The target was a flavin reductase domain-containing protein from Actinomycetota, possibly a single domain of it, with this sequence: MAQSWEGFDGFAGLLDYPMFVVTAQGQDGPAGCLVGFTTQASIDPPRFLVGISKQNHTFAAAESATHLGVHLLARGDLELARWFGGQTGDEVDKFADCRWHPGPTGTPILDASPAWFVGAKLDRFDLGDHVGYLLNPVAGQAPDEPQPWVDLTDVADLKPGHDA

The starting design was a 90-residue minibinder: MEQLVDDIVNNSIRAGKYKQENGEPFTLFYNDEDLGKIKVKADLIPLTEDPDDEDYELQASIEVRGKEKDFESSDFEEMKEEIYEWFKEF

The two are predicted to dock like this:
């Protein structure tokens, strides 16, 4: 089905970038996953782009939700990142075993994240095995001081299901 | 507007509790369709020295459309009313 290109995989393997937990309020409760295919996409107006795998369990909630939550995780909370990045599918309710609350718009927010925003979905892009969502930030928080965040190299040993 | 004010105060309390555990102040931000961009700097201040006593004062500095106003109260519902009344001036 999906077919990698070994040459380009070599290029992609040189990259490092922050990892995020993206959350959505689904019809049957909160959903969330660890994602890396992200970028700030505009400064004024502020825009942020997230890619979610079509095969990720969060995809259905992300498709139906009007808003998404986007979280950085402190490097000290690497295990929480691994929890959301694990390939357990529909058999694990990841929100049963972590602290979270309904944030702005009812979007699930992880209590442990010091930096997050809620974004309204403006547009949707079929990217291939991922869908990209263009987000307009409508609420959030950030710490005043920089700190180490979870990035790709911290979680490179995971088999994220469909980040191909 | 009532939900926005609820969000501001509730998120400020949560951020303050996180700061108590981790020592880091936060900036909250909102982009409201009527008021535009809002920035909140908040702190949650213990009113006693007893670590088992969760009696707090919330302090918030809110910037809206280039104007800034400070709020402080240990009655969080009163603070919501004060913020709401200020937002109505815009």
């Amino acid at each position: 089905m999906a077919q990698s290109w070994e040459g380009f995989d070599g290029f992609a393997g040189l990259l490092d970038y922050p990892m995020f937990v993206v959350t959505a309020q689904g019809q049957d409760g909160p959903a969330g996953c660890l994602v890396g295919f992200t970028t700030q996409a505009s400064i004024d107006p502020p825009r942020f782009l997230v890619g979610i795998s079509k095969q990720n369990h969060t995809f259905a909630a992300a498709e139906s939700a009007t808003h998404l939550g986007v979280h950085l995780l402190a490097r000290g909370d690497l295990e929480l990142a691994r929890w959301f990045g694990g390939q357990t599918g529909d058999e694990v309710d990841k929100f049963a075993d972590c602290r979270w609350h309904p944030g702005p718009t009812g979007t699930p927010i992880l209590d442990a994240s010091p930096a997050w925003f809620v974004g309204a979905k403006l547009d949707r892009f079929d990217l291939g095995d991922h869908v990209g969502y263009l987000l307009n930030p409508v609420a959030g928080q950030a710490p005043d001081e920089p700190q180490p965040w979870v990035d790709l190299t911290d979680v490179a040993d995971l088999k994220p299901g469909h980040d191909a | 507007m009532e939900q926005l004010v609820d969000d501001i105060v509730n998120n400020s309390i949560r951020a303050g509790k996180y700061k108590q555990e981790n020592g880091e102040p936060f900036t909250l931000f909102y982009n409201d369709e009527d008021l535009g961009k809002i920035k909140v700097k908040a702190d949650l201040i213990p009113l006693t020295e007893d670590p088992d006593d969760e009696d707090y004062e919330l302090q918030a500095s809110i910037e809206v459309r280039g104007k800034e106003k400070d709020f402080e109260s240990s009655d969080f519902e009163e603070m919501k009313e004060e913020i709401y009344e200020w937002f109505k001036e815009f």

The site centred on a target strand running from Val138 to Pro143 and the acidic loop after it. The binder's first strand paired with this stretch through backbone hydrogen bonds, while its first helix lay against a neighbouring patch formed by the target's His101, Pro114 and Trp116. Every effect described here rests on a prediction, with structures and outcomes alike computed rather than measured.

In our computational screen, Asn11→Gln, in the binder's first helix, was predicted to strengthen binding greatly. Asparagine had rested against the target's Trp116. Glutamine kept that contact and added hydrogen bonds to the target's His101 and Gln141, although the binder's Phe26 eased away from target Pro143. Both side chains end in an amide, so glutamine's extra methylene probably helped by bringing that group within reach of polar partners. This mutant became the best design so far.

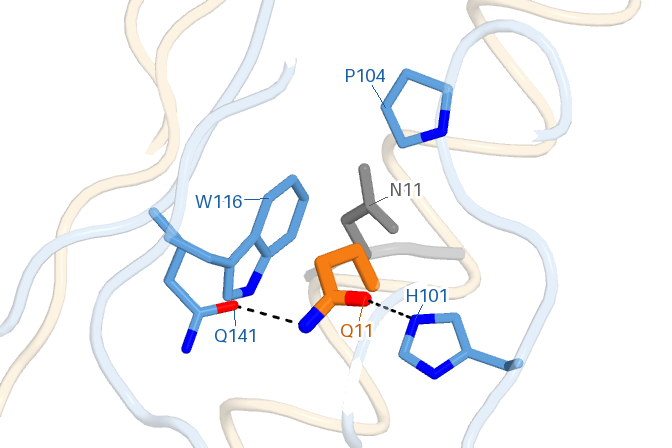
Asn11→Gln, with the old side chain in gray, the new one in orange and target residues His101, Pro104, Trp116 and Gln141 in blue. These views use one predicted model apiece and draw its polar contacts as dashes; the discussion ignores those that don't recur across predictions.

Between the best design so far and its Phe29→Leu mutant, the better predicted binder was the former, by a wide margin. From the binder's first strand, Phe29 had covered the target's Phe117, Ala139, Gly140 and Gln141, with a backbone hydrogen bond to Gly140. The mutant could not be placed reliably on the target, so its contacts were unknown. Alanine and glycine leave room for a broad, flat ring, which branched leucine may have been unable to replace. Phe29 stayed.

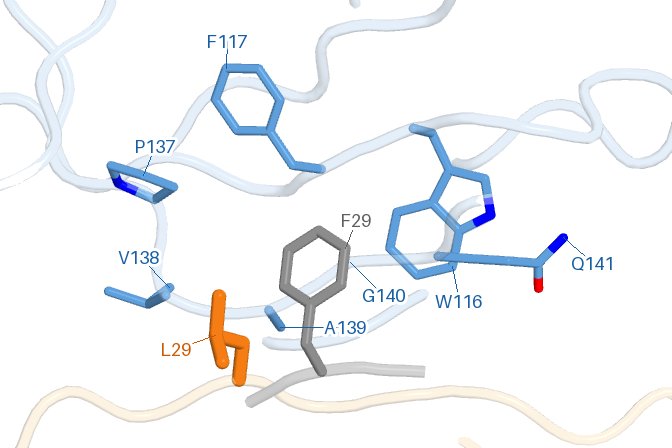
Phe29→Leu beside the target's Trp116, Phe117 and Pro137 through Gln141.

With Glu54→Asp, the modelled hold of the binder on the target was essentially unchanged. This binder loop position made no steady contact with the target in either form. Shortening an acidic side chain away from the interface preserved its charge and presumably altered little that the target could sense. The mutation was not carried forward.

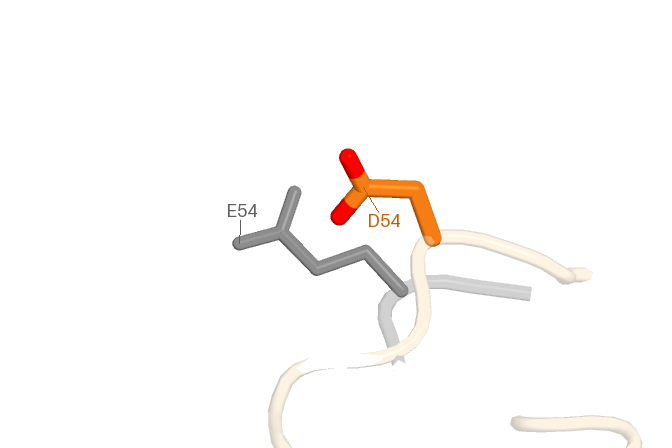
Glu54→Asp, with no target residue near enough to be drawn.

With Glu24→Gln, the binder likely ranked alongside the best design so far in predicted binding. Glu24, in the loop leading into the binder's first strand, had only grazed the target's Pro143, and glutamine made similarly faint contact with target Glu145 and Gln147. Neither side chain was firmly engaged, which may be why removing the charge mattered so little. Glutamate was retained.

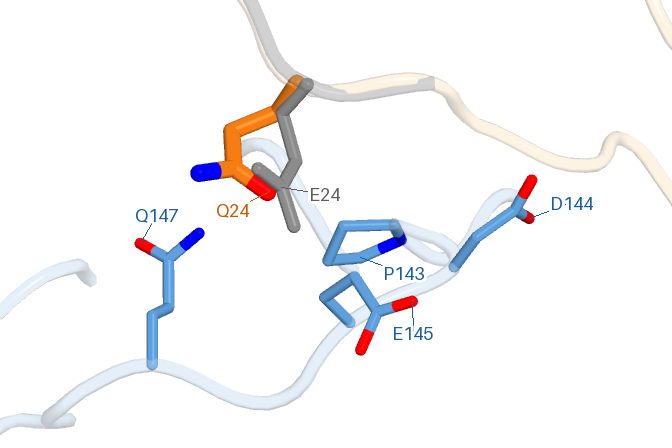
Glu24→Gln near the target's Pro143, Asp144, Glu145 and Gln147.

Thr27→Val, in the binder's first strand, was predicted to leave binding about the same. Valine has roughly threonine's shape but no hydroxyl, so the hydrogen bond to target Asp144 disappeared while the backbone pairing with target Ala142 survived. The binder's Tyr18 also shifted from the target's Pro114 to its Asp111 and Ala112. The hydroxyl seemed dispensable, perhaps because water can satisfy an aspartate about as well. The design kept Thr27.

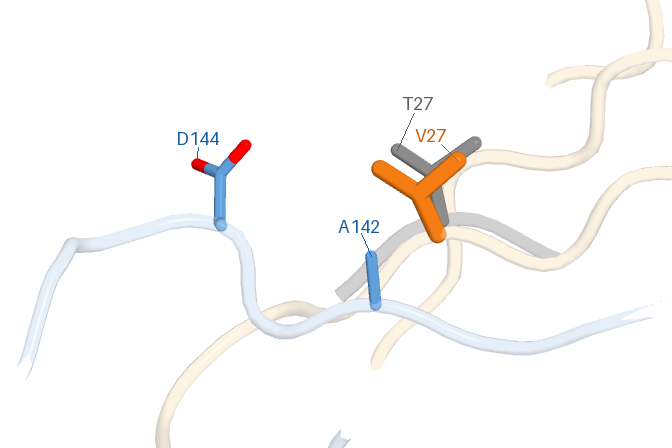
Thr27→Val with the target's Ala142 and Asp144.

Of the best design so far and its Phe26→Val mutant, the mutant was computed to be much the better binder. At this position in the first strand, phenylalanine had merely brushed the target's Ala142, Pro143 and Asp144. Valine nestled against target Pro114, Gln141, Ala142 and Pro143, although the binder's Gln11 lost its hydrogen bond to Gln141. A smaller residue can pack better when its shape suits the space, and valine's branching next to the backbone also favors a strand conformation. Either property could have contributed. Val26 joined Gln11 in the best design so far.

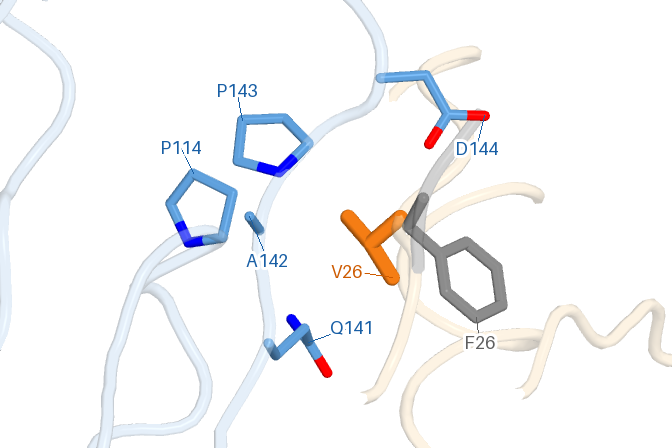
Phe26→Val among the target's Pro114 and Gln141 through Asp144.

With Phe29→Gln, the binder's predicted hold loosened sharply. The backbone hydrogen bond to target Gly140 remained, but the packing against the target's Phe117, Ala139, Gly140 and Gln141 was gone. A flexible, polar side chain was apparently a poor cover for this surface, and strand pairing alone did not seem to make up for the missing ring. The mutation was discarded.

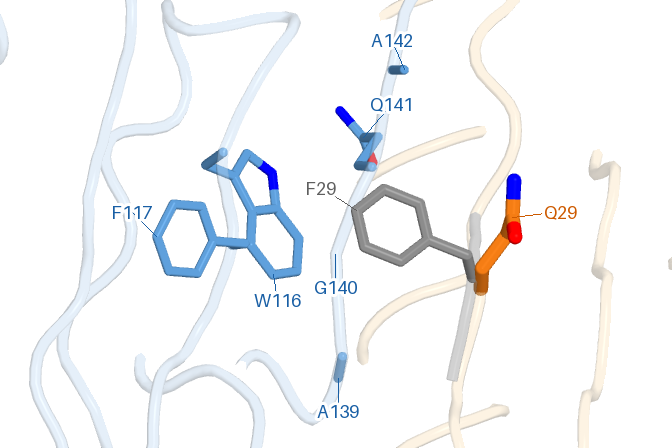
Phe29→Gln with the target's Trp116, Phe117 and Ala139 through Ala142.

With Arg14→His, in the first helix, the binder was expected to rank above the best design so far. Arginine had lain against target His101 and formed a salt bridge with target Asp111. Histidine kept only the His101 contact, while a new salt bridge appeared between the binder's Glu21 and the target's Arg99. The compact ring may have let the helix settle more favorably, though trading one salt bridge for another did not clearly explain the gain. His14 was carried forward with Gln11 and Val26.

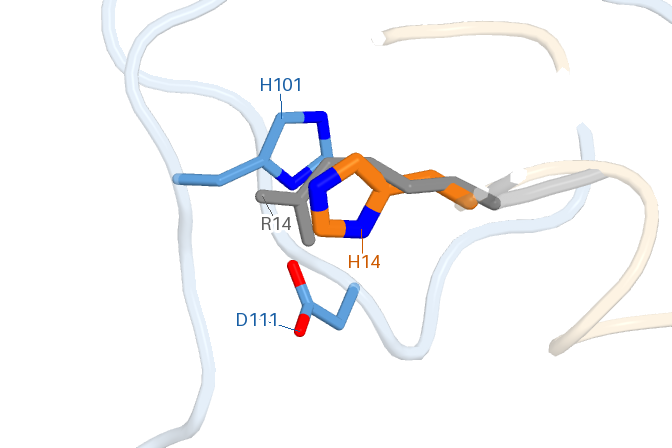
Arg14→His next to the target's His101 and Asp111.

In the screen, Phe29→His was predicted to weaken binding. Like glutamine, histidine preserved the backbone bond to target Gly140 but lost the packing across target Phe117 and Ala139 through Gln141. Its ring is smaller and more polar than phenylalanine's, which suggested that this spot needed size and nonpolar character as well as flatness. Phenylalanine again stayed in place.

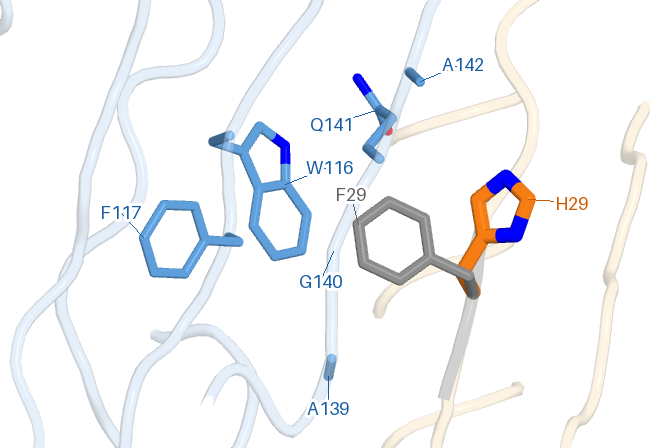
Phe29→His alongside the target's Trp116, Phe117 and Ala139 through Ala142.

When the Gln11→Thr mutant was set against the best design so far, the existing design was by far the stronger predicted binder. Glutamine had hydrogen-bonded to the target's His101 and leaned on its Pro104 and Trp116. Threonine retained only the Trp116 contact, and the binder's Val26 came away from target Pro114. Although threonine can form hydrogen bonds, it was probably too short to reach His101, and its branched shape is less comfortable in a helix. Gln11 was kept.

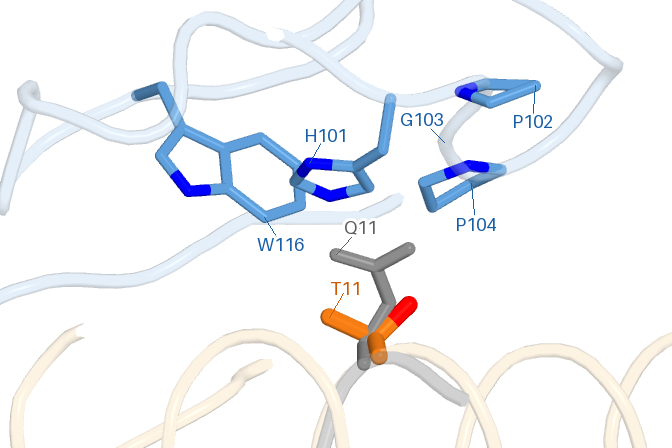
Gln11→Thr with the target's His101 through Pro104 and Trp116.

With Val26→Trp, the computed hold on the target became much looser. Tryptophan still lay against the target's Gln141 and Pro143, but lacked valine's contacts with target Pro114 and Ala142. Together with the phenylalanine result, this pointed to a confined space that a bulky aromatic side chain could not occupy snugly. Val26 remained.

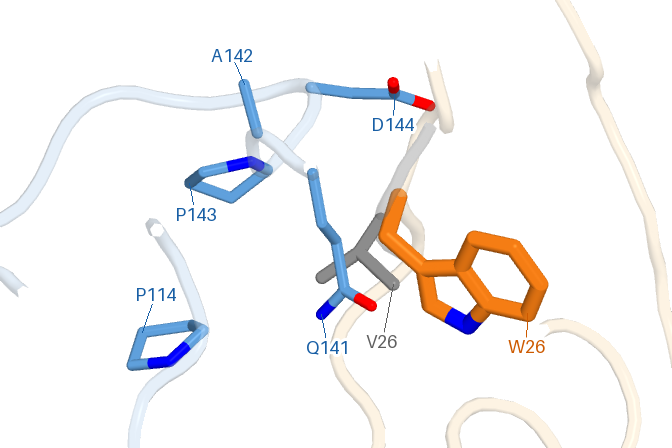
Val26→Trp beside the target's Pro114 and Gln141 through Asp144.

With Glu24→Asp, the binder likely stood level with the best design so far in modelled affinity. By this stage Glu24 rested against the target's Pro143 and Glu145 and hydrogen-bonded to the Glu145 backbone. The shorter aspartate had no lasting contact with the target. Since losing those interactions made little difference, they probably contributed less than their presence in the structure implied. The mutation was not adopted.

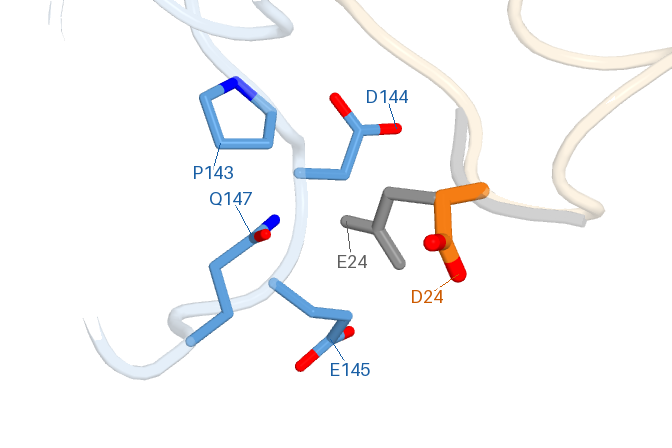
Glu24→Asp near the target's Pro143, Asp144, Glu145 and Gln147.

Gln11→Asn, which restored the starting residue, was predicted to weaken binding. Glutamine's hydrogen bond to target His101 and its packing with target Pro104 and Trp116 gave way to glancing contacts with those residues and target Gly103. The amide was the same and only the length differed, supporting the idea that reach mattered here. Glutamine was retained.

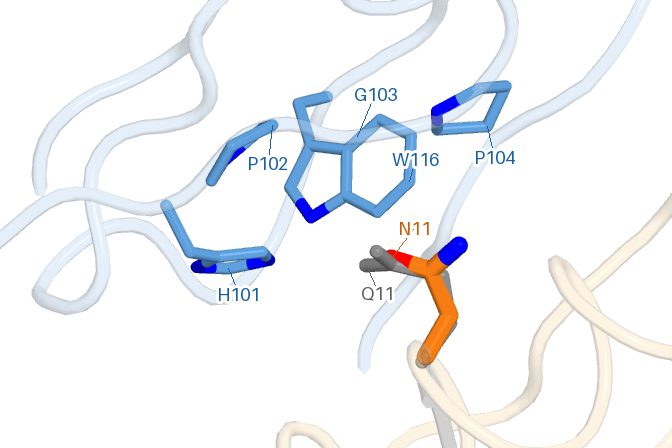
Gln11→Asn with the target's His101 through Pro104 and Trp116.

Between the best design so far and the Ala15→Met mutant, the predictions strongly favored the former as a binder. Ala15, in the first helix, had just skimmed target Gln141, and methionine managed only light contact with the target's His101, Asp111, Trp116 and Gln141. Around it, the interface shifted. The binder's Asp7 met target Pro104, and its Gln11 left target Trp116, touching target Gly103 and hydrogen-bonding to the backbone of target Pro102. Binder Tyr18 lost target Pro114, and binder Pro25 lost its backbone bond to target Asp144. The longer side chain plausibly wedged the helix out of position, so that the effects spread well beyond the mutation. Ala15 stayed.

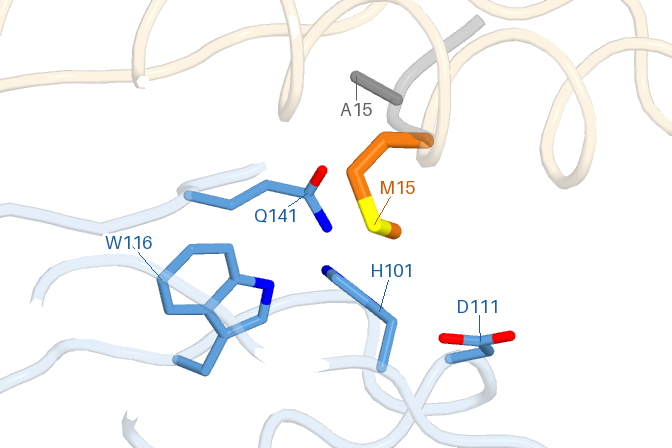
Ala15→Met among the target's His101, Asp111, Trp116 and Gln141.

With Tyr18→Lys, further along the same helix, the binder's modelled grip loosened. Tyrosine had rested on target Pro114, whereas lysine put a positive charge close to the target's Arg99. The binder's Val26 also lost contact with Pro114, which its Glu24 now touched. Aromatic rings pack well against proline, so both the loss of that pairing and charge repulsion may have played a part. The mutation was set aside.

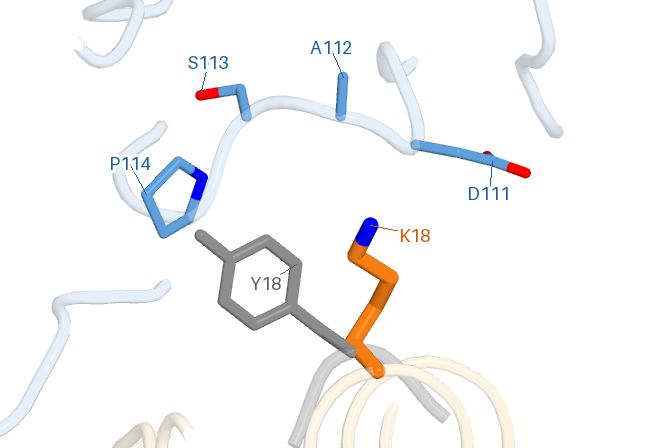
Tyr18→Lys beside the target's Asp111, Ala112, Ser113 and Pro114.

With Tyr18→Ile, the binder was expected to rank below the best design so far. Isoleucine leaned on target Asp111 in place of Pro114, and once more the binder's Glu24 gained contact with that proline as its Val26 lost it. Because an uncharged replacement also fell short, repulsion alone could not account for both results, and losing the ring against the proline was the likelier common cause. Tyr18 was kept.

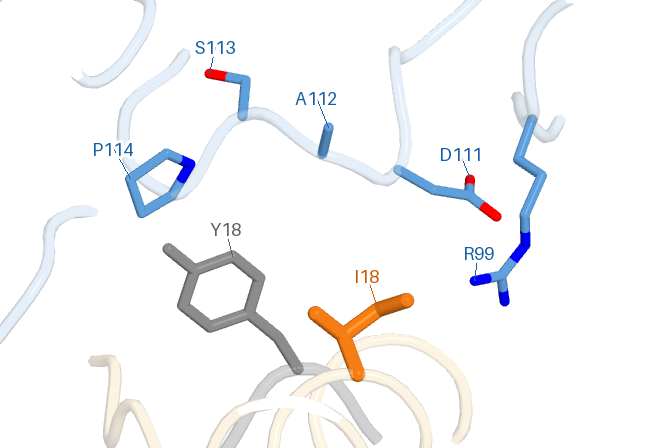
Tyr18→Ile with the target's Arg99 and Asp111 through Pro114.

The best design overall carried Asn11→Gln + Arg14→His + Phe26→Val. It had a confidently modelled interface and was predicted to bind far better than the start. Its sequence was: MEQLVDDIVNQSIHAGKYKQENGEPVTLFYNDEDLGKIKVKADLIPLTEDPDDEDYELQASIEVRGKEKDFESSDFEEMKEEIYEWFKEF

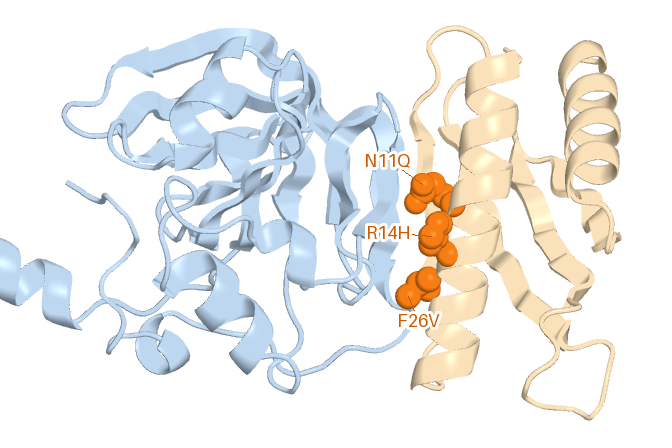
The whole final complex, with the target in pale blue, the binder in pale orange and the side chains that differ from the start as orange spheres.

Against this target, the predictions favored a binder strand paired with the backbone from target Val138 to Asp144 and carrying two differently sized nonpolar side chains. Binder position 29 did best with phenylalanine spread over target Phe117 and Ala139 through Gln141, while position 26 did best with compact valine by target Pro114 and Pro143. On the binder's helix, they favored a glutamine at 11 long enough to reach target His101, histidine over arginine at 14, a small alanine at 15, and a tyrosine ring at 18 against target Pro114. Binder positions 24, 27 and 54 tolerated the conservative changes tried. The choices to avoid, by these predictions, were smaller or more polar residues at 29, bulky aromatics at 26, short side chains at 11, a long one at 15, and giving up the ring at 18, whether for a branched hydrocarbon or for a positive charge near the target's Arg99.